# Substitutions in a nanobody designed against a Caldilineaceae histidine kinase

The target was a histidine kinase from unclassified Caldilineaceae, possibly a single domain of it.

Target sequence: MDRDQLIARKERVQREILLLQRQISSANMNPAGNSAKRQKKQIRGLEAKLERLMAEEGDLRIQIDKAPVEED

Starting nanobody, numbered sequentially along the chain: QVQLQESGGGLVQAGGSLRLSCAASGTILNLISMGWYRQAPGKEREFVAAISSSGRTFYADSVKGRFTISRDNAKNTVYLQMNSLKPEDTAVYYCAVSFLYLGLGRSYRYWGQGTQVTVSS

Co-folded model of the target and the binder:
């Protein structure tokens, strides 16, 4: 994957992190008809996905730093 | 605020070894990577090695097989073992750590002050 593709992927991951953070916040504030047990399970699932996206963002940043910056 | 303390630089003969350490302290939330960069006189700062929060390691091609990065998660400390050193490895080595700001969806990088590594032939 070239440097431009890595940058584009990182930007998409950053957007997903923002959207996921909003989703977690909304789930905590609006337990719409769900049992507390189901809501906690849903939130734990969202938080696990967030952790994976954070790791991916960090990996992409490193890969971008490693990739050469050259004019074609 | 994050504070970085680097150690382990110095003067060494070609073929020798050095071990760099960098400890991160202060407000450490959402740390996602720790790594090393270097800058030789008249050159741009370049990537050397990094380890991500998942434990994945990355190396520049010029150091792969000679340098090893490792991390102590309990101490937020990263180590760079540098073996088979060459005069070309002479540079100021900077520790860098990255944090994710969830509210911005992006990471921010803090830099150490740098430690000099000099490899004589």
């Amino acid at each position: 994957m070239d440097r431009d593709q890595l940058i584009a992927r990182k930007e998409r991951v950053q957007r997903e992190i923002l959207l996921l953070q909003r989703q977690i916040s909304s789930a905590n504030m609006n337990p719409a008809g769900n049992s507390a047990k189901r809501q906690k399970k849903q939130i734990r699932g969202l938080e696990a996905k967030l952790e994976r996206l954070m790791a991916e963002e960090g990996d992409l940043r490193i890969q971008i730093d490693k990739a050469p910056v050259e004019e074609d | 605020q994050v504070q970085l303390q680097e150690s382990g630089g110095g003067l060494v003969q070609a073929g020798g070894s050095l071990r760099l350490s960098c400890a991160a302290s202060g407000t450490i939330l959402n740390l996602i990577s720790m790594g090393w960069y270097r800058q030789a006189p008249g050159k741009e700062r370049e990537f050397v090695a990094a380890i991500s929060s998942s434990g994945r390691t990355f190396y520049a091609d010029s150091v792969k097989g000679r340098f090893t990065i490792s991390r102590d998660n309990a101490k937020n400390t990263v180590y760079l073992q540098m073996n088979s050193l060459k005069p070309e490895d002479t540079a100021v080595y900077y520790c860098a750590v990255s944090f994710l700001y969830l509210g911005l969806g992006r990471s921010y990088r803090y830099w150490g002050q740098g430690t000099q590594v000099t490899v004589s032939s």

All structures and binding outcomes described here were computed, and none was measured by experiment.

## Trial 1. L100D+R109K

With L100D+R109K in CDR3, the nanobody was expected to be a weaker binder than the starting design, which remained the running best. Its Leu100 had rested against the target's Ile17 and Met54, and its Arg109 had formed a salt bridge with target Asp65. The variant could not be placed reliably. A charge on a hydrophobic patch is a plausible cause, although the two substitutions were not separated.

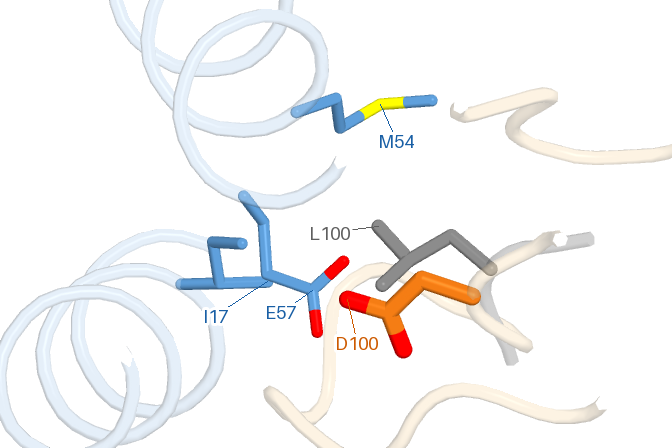
L100D laid onto the earlier pose near target Ile17, Met54 and Glu57, with the old side chain gray, the new one orange and target residues blue. Only one of the repeated predictions is pictured each time, with dashes for its possible hydrogen bonds; the text goes by what most predictions agree on, which may be fewer bonds.

## Trial 2. L102F

L102F in CDR3 was expected to leave binding about the same and was not kept. The leucine had lain against target Leu50 and Met54, whereas the phenylalanine only grazed target Gln21. That packing therefore seemed dispensable.

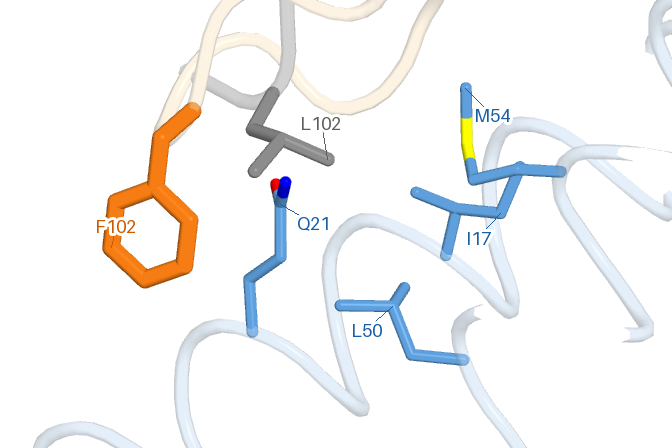
L102F with target Ile17, Gln21, Leu50 and Met54.

## Trial 3. S53L+L104N

The S53L+L104N variant was expected to be a stronger binder and became the running best. In CDR2, Ser53 had scarcely reached target Ala55, but leucine packed against both Ala55 and Met54. CDR3 position 104 only brushed target Leu18 before and after. The added hydrophobic contact is the likelier explanation, though neither substitution was tested alone.

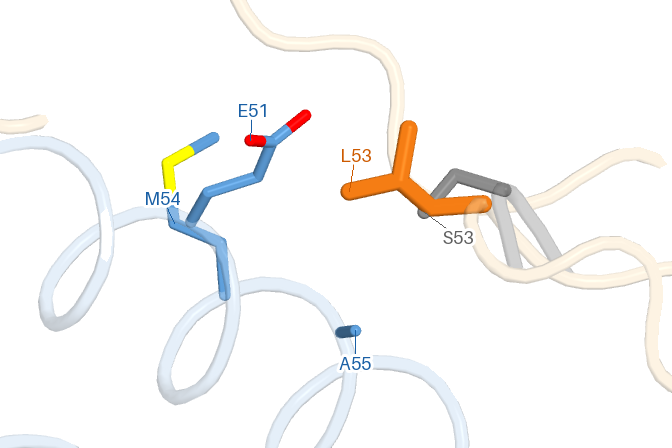
S53L with target Glu51, Met54 and Ala55.

## Trial 4. N30R+S107I

N30R+S107I gave what was expected to be a stronger binder, and both substitutions were carried forward. In CDR1, Arg30 kept the asparagine's contact with target Met54 and added a salt bridge to target Glu47. In CDR3, Ile107 exchanged serine's hydrogen bonds to target Glu57 and Arg61 for packing against Glu57, whose side chain has a nonpolar stem. The binder's Leu100 also replaced its Leu102 against target Leu50. Either substitution could have contributed.

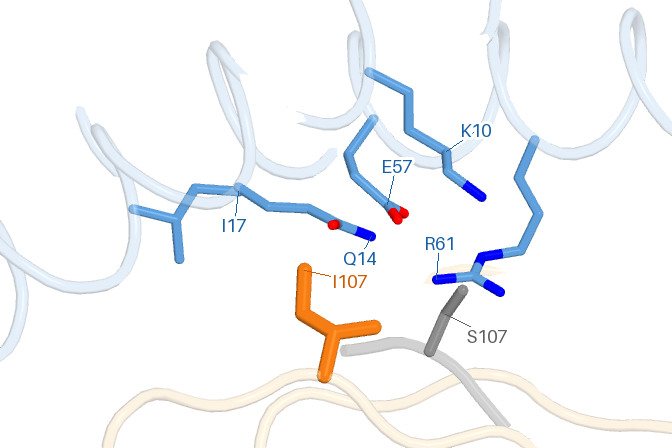
S107I with target Gln14, Ile17, Glu57 and Arg61.

## Trial 5. S98D

S98D in CDR3 was expected to make a stronger binder and joined the running best. Serine had made only marginal contact with target Arg61, while aspartate lay against it and formed a salt bridge. The binder's Arg109 stopped packing on that like-charged residue, and its Ser54 gained a hydrogen bond to target Asp59. Giving Arg61 an acidic partner probably accounted for the gain.

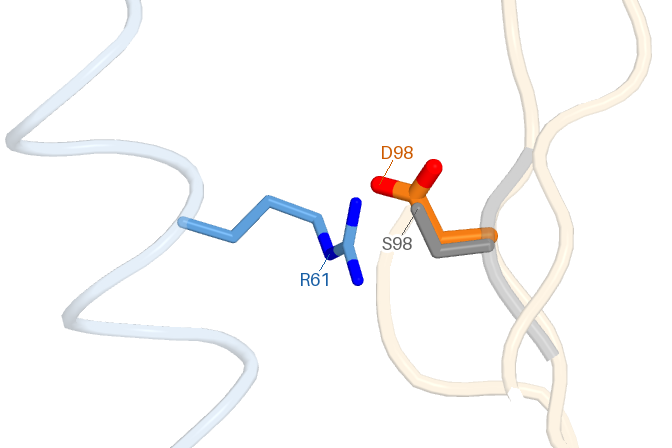
S98D with target Arg61.

## Trial 6. R56Q+Y59R+R109T

A far weaker binder was expected from R56Q+Y59R+R109T, which was discarded. In CDR2, Gln56 lost the arginine's salt bridge to target Asp59, and Arg59 lost the tyrosine's backbone hydrogen bond to target Lys66. In CDR3, Thr109 hydrogen-bonded to target Arg61 but gave up the bridge to Asp65. The binder's Arg30 also parted from target Glu47. Lost charge pairing probably mattered, but no single substitution could be blamed.

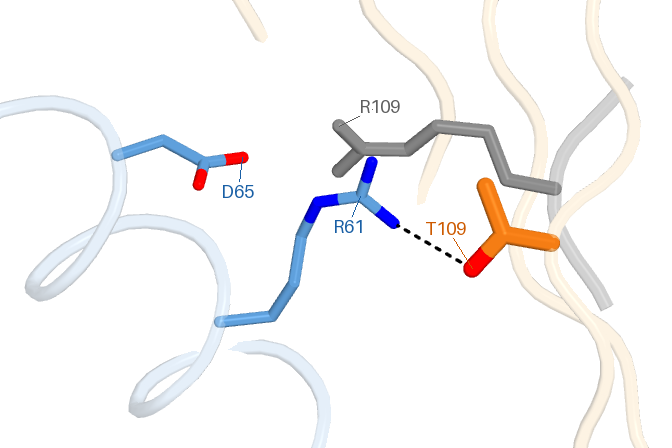
R109T with target Arg61 and Asp65.

## Trial 7. I107S

The reversion I107S was expected to be a far weaker binder, so isoleucine stayed. Serine hydrogen-bonded to target Glu57 instead of packing against it. Elsewhere, the binder's Arg30 lost its bridge to target Glu47, and its Leu100 ceded target Leu50 to Leu102. The isoleucine thus appeared to support the surrounding interface in a way that a hydrogen bond could not.

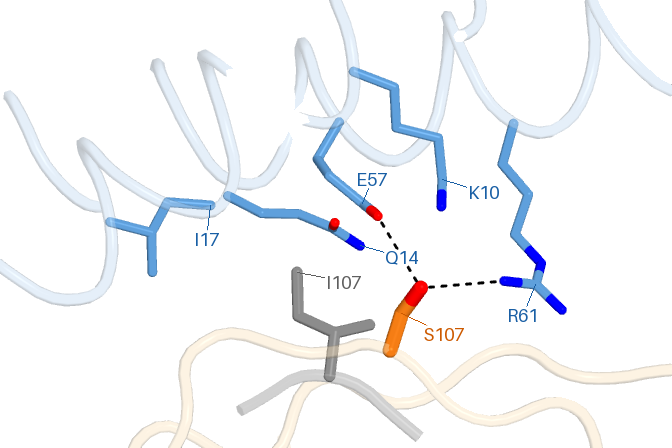
I107S with target Gln14, Ile17, Glu57 and Arg61.

## Trial 8. Y59E+L102A+G103R

Y59E+L102A+G103R was expected to be a stronger binder and took over as the running best. The contacts did not explain why. The binder's Glu59 kept the backbone hydrogen bond to target Lys66, and its Ala102 skimmed target Gln21 and Ser25, much as leucine had skimmed Gln21. Neither glycine nor arginine at CDR3 position 103 held a steady contact. A glutamate near Lys66 might help electrostatically, but no salt bridge was seen.

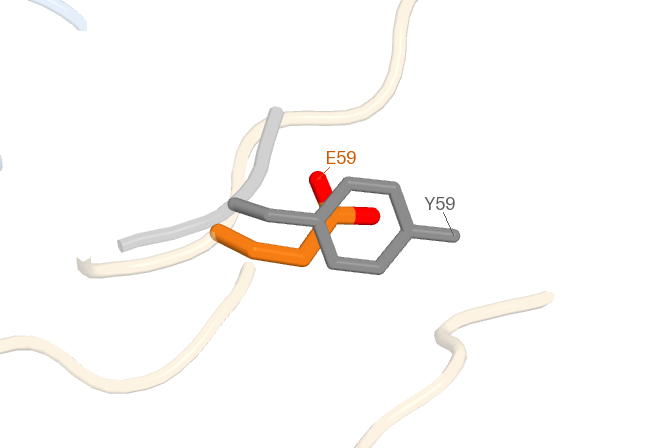
Y59E, with no target residue near enough to be drawn.

## Trial 9. I107S

Applied to the new running best, I107S was again expected to give a far weaker binder and was dropped. Serine now hydrogen-bonded to both Glu57 and Arg61 of the target, and this time the binder's Arg30 kept its salt bridge. Both reversions removed the packing on Glu57 and drew the binder's Leu100 off target Leu50, which points to lost packing as the common cause.

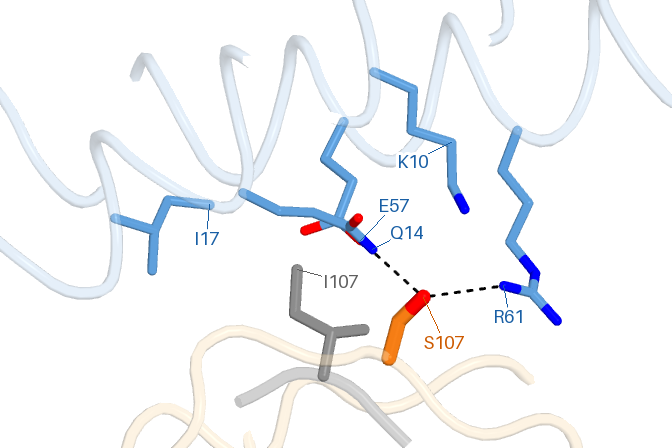
I107S in the later design, with target Gln14, Ile17, Glu57 and Arg61.

## Trial 10. F58Y

No real change in binding was expected from F58Y in CDR2, and phenylalanine was retained. Both rings sat against target Asp59, Ile62 and Gln63. Tyrosine added a hydrogen bond to Asp59, which may have done little more than replace bonds to water.

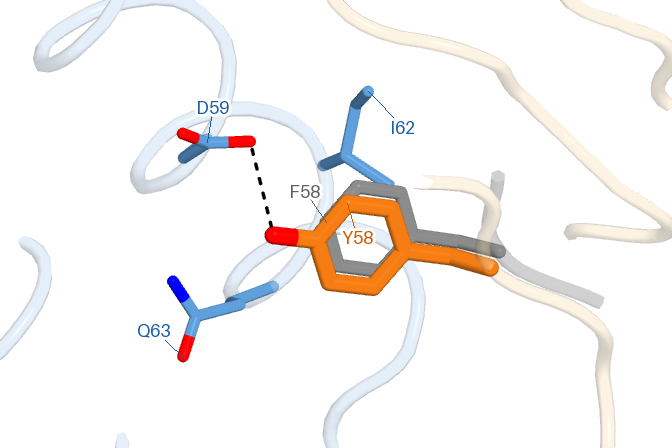
F58Y with target Asp59, Ile62 and Gln63.

## Trial 11. L100W+A102L

The L100W+A102L variant was expected to be a far weaker binder and was set aside. Tryptophan kept the leucine's contacts with target Ile17 and Met54 but not Leu50, while binder position 102 remained peripheral. The binder's Ile32 and Leu53 both came away from target Met54. The bulky ring may have crowded this patch, although its effect was not isolated.

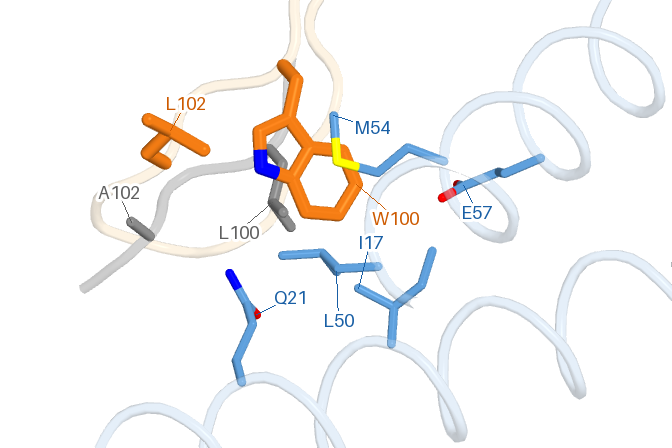
L100W+A102L with target Ile17, Gln21, Leu50 and Met54.

## Trial 12. R109Q

R109Q alone was expected to yield a far weaker binder, and arginine was kept. The salt bridge to target Asp65 disappeared, and glutamine found no stable partner. The pose shifted, separating the binder's Glu59 from target Lys66 and its Leu100 from target Ile17. The bridge therefore seemed to anchor the nanobody, outweighing any repulsion between its Arg109 and target Arg61.

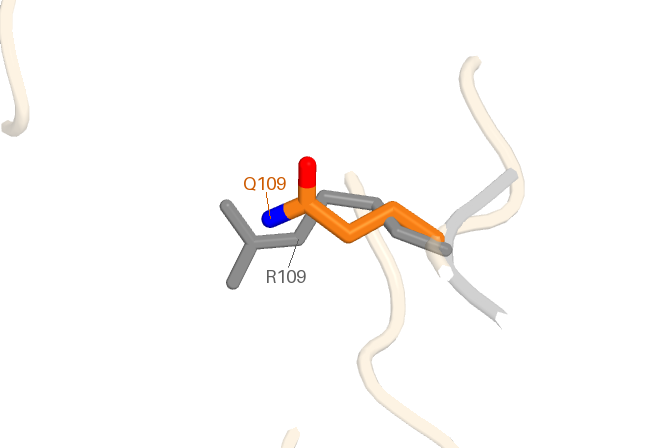
R109Q with the old binder laid onto the new pose and no target residue near enough to be drawn.

## Trial 13. I32V+F58Y

I32V+F58Y was expected to be an equally strong binder, or nearly so, and did not displace the running best. In CDR1, valine preserved isoleucine's contact with target Met54, while the binder's Tyr58 again added a hydrogen bond to target Asp59. The binder's Leu100 left target Ile17 at no evident cost.

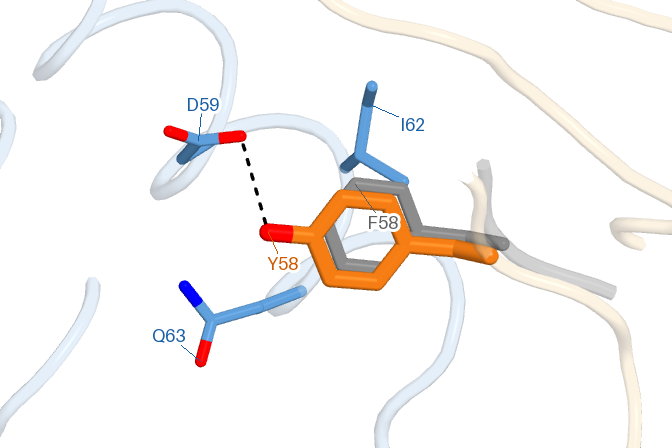
F58Y with target Asp59, Ile62 and Gln63.

## Trial 14. F58Y+L100E+Y101G

With F58Y+L100E+Y101G, a far weaker binder was expected, and the running best stood. No trustworthy pose emerged. F58Y had been neutral alone, which implicated the CDR3 pair. Glu100 put a charge where leucine had met target Ile17, Leu50 and Met54, echoing trial 1. The binder's Tyr101 had made no lasting contact, but glycine there could have loosened the loop.

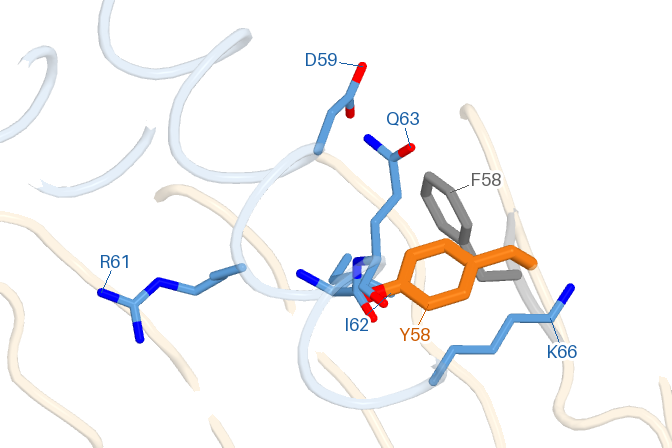
F58Y laid onto the earlier pose, with target Asp59, Ile62, Gln63 and Lys66.

## Trial 15. F58I+A102S

F58I+A102S was expected to be a far weaker binder and was not adopted. Isoleucine kept the ring's contacts with target Ile62 and Gln63 and reached Lys66, but left Asp59. The binder's Ser33 and framework Phe47 both lost target Ile62, and a new bridge from its Asp61 to target Lys66 did not compensate. Since Ser102 merely brushed target Gln21, removal of the ring was the more probable cause.

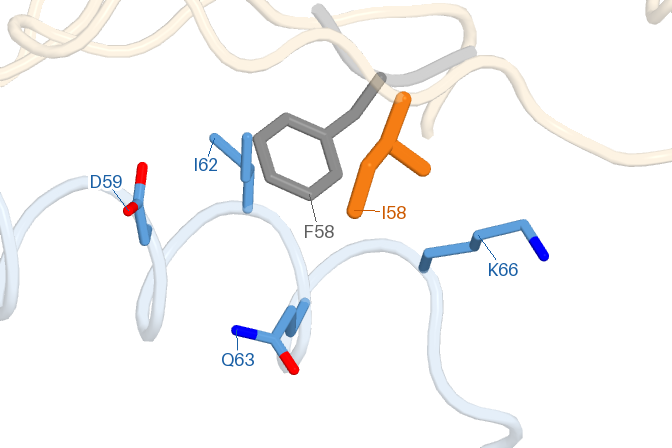
F58I with target Asp59, Ile62, Gln63 and Lys66.

## Trial 16. L31Y+D98S

Together, L31Y+D98S were expected to make a far weaker binder, and neither was kept. Ser98 forfeited the salt bridge to target Arg61, and the binder's Ser54 lost its hydrogen bond to target Asp59, undoing the gains of trial 5. In CDR1, Tyr31 stayed at the edge of target Met54, as leucine had, though it may have added to the loss.

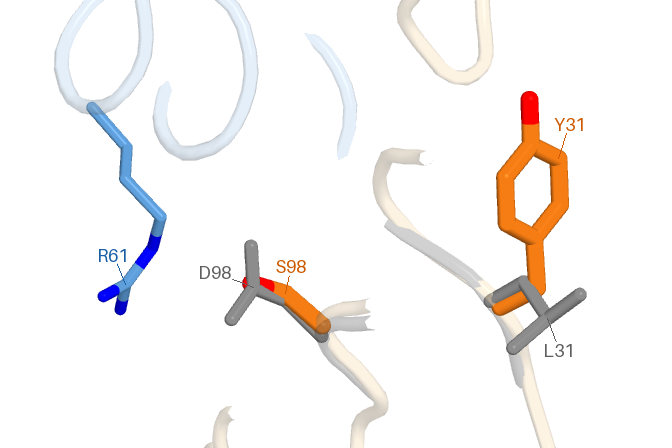
L31Y+D98S with target Arg61.

## Trial 17. I32V

On its own, I32V was expected to be neither a stronger nor a weaker binder, and isoleucine remained. Valine still packed against target Met54, and the binder's Leu100 again left target Ile17. Either branched side chain appeared sufficient.

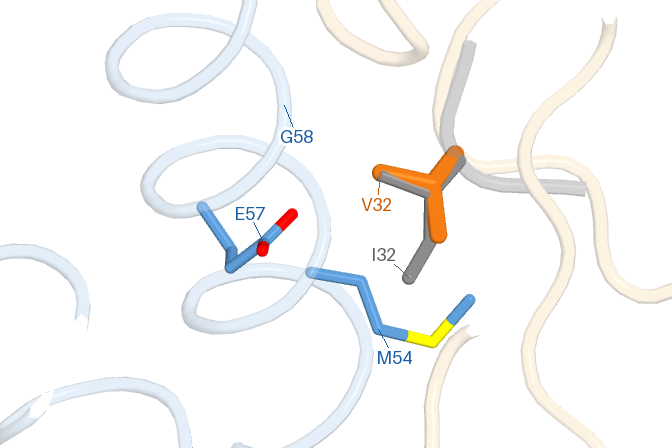
I32V with target Met54, Glu57 and Gly58.

## Trial 18. L31W

L31W was expected to give a weaker binder and was not retained. Leucine and tryptophan alike made only glancing contact with target Met54, so the interface offered no explanation. The larger ring may have disturbed CDR1 itself.

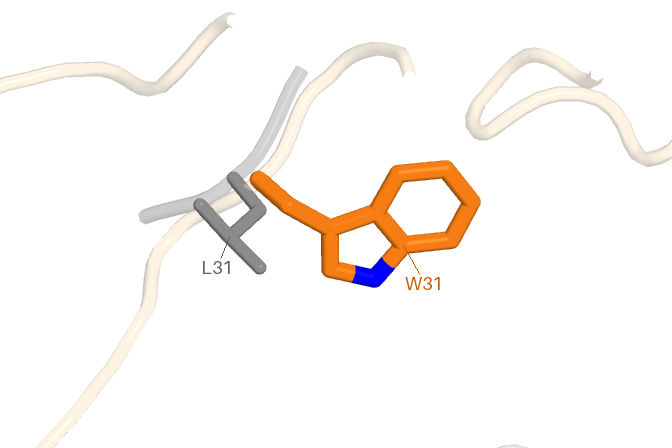
L31W, with no target residue near enough to be drawn.

## The final design and what the target favors

The best design overall came from trial 8 and carried N30R+S53L+Y59E+S98D+L102A+G103R+L104N+S107I. It had a confidently modelled interface and was expected to be a far stronger binder than the starting nanobody.

Final sequence: QVQLQESGGGLVQAGGSLRLSCAASGTILRLISMGWYRQAPGKEREFVAAISLSGRTFEADSVKGRFTISRDNAKNTVYLQMNSLKPEDTAVYYCAVDFLYARNGRIYRYWGQGTQVTVSS

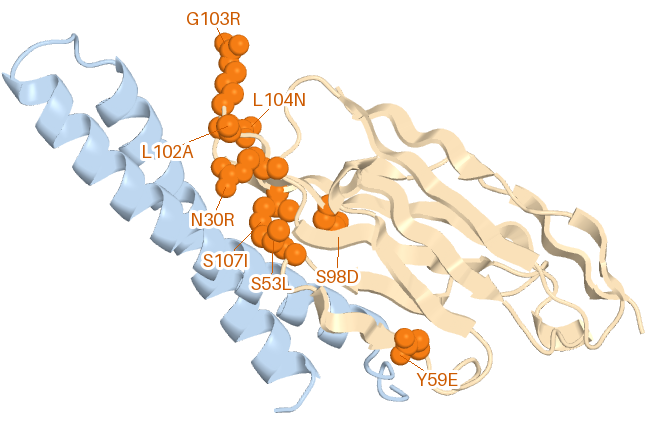
The final complex, with the target pale blue, the binder pale orange and side chains that differ from the start as orange spheres.

The predictions favored aliphatic side chains around the hydrophobic patch on the target's helices. These were leucine at binder position 100 against target Ile17, Leu50 and Met54, isoleucine or valine at 32, and probably leucine at 53. Isoleucine at 107, lying against target Glu57, was clearly preferred to serine. Phenylalanine or tyrosine suited binder position 58, which covered target Ile62 together with framework Phe47.

Around this packing, the predictions favored complementary charges. The best supported were binder Asp98 with target Arg61 and binder Arg109 with target Asp65. Binder Arg30 and Arg56 paired with target Glu47 and Asp59, respectively, but were never varied alone.

The changes to avoid were serine at binder position 107, loss of the charge at 98 or 109, and tryptophan at 31. On evidence from combined substitutions only, the predictions also disfavored an acidic or very bulky residue at 100 and loss of the ring at 58. Added hydrogen bonds brought little predicted benefit and did not make up for lost packing or salt bridges.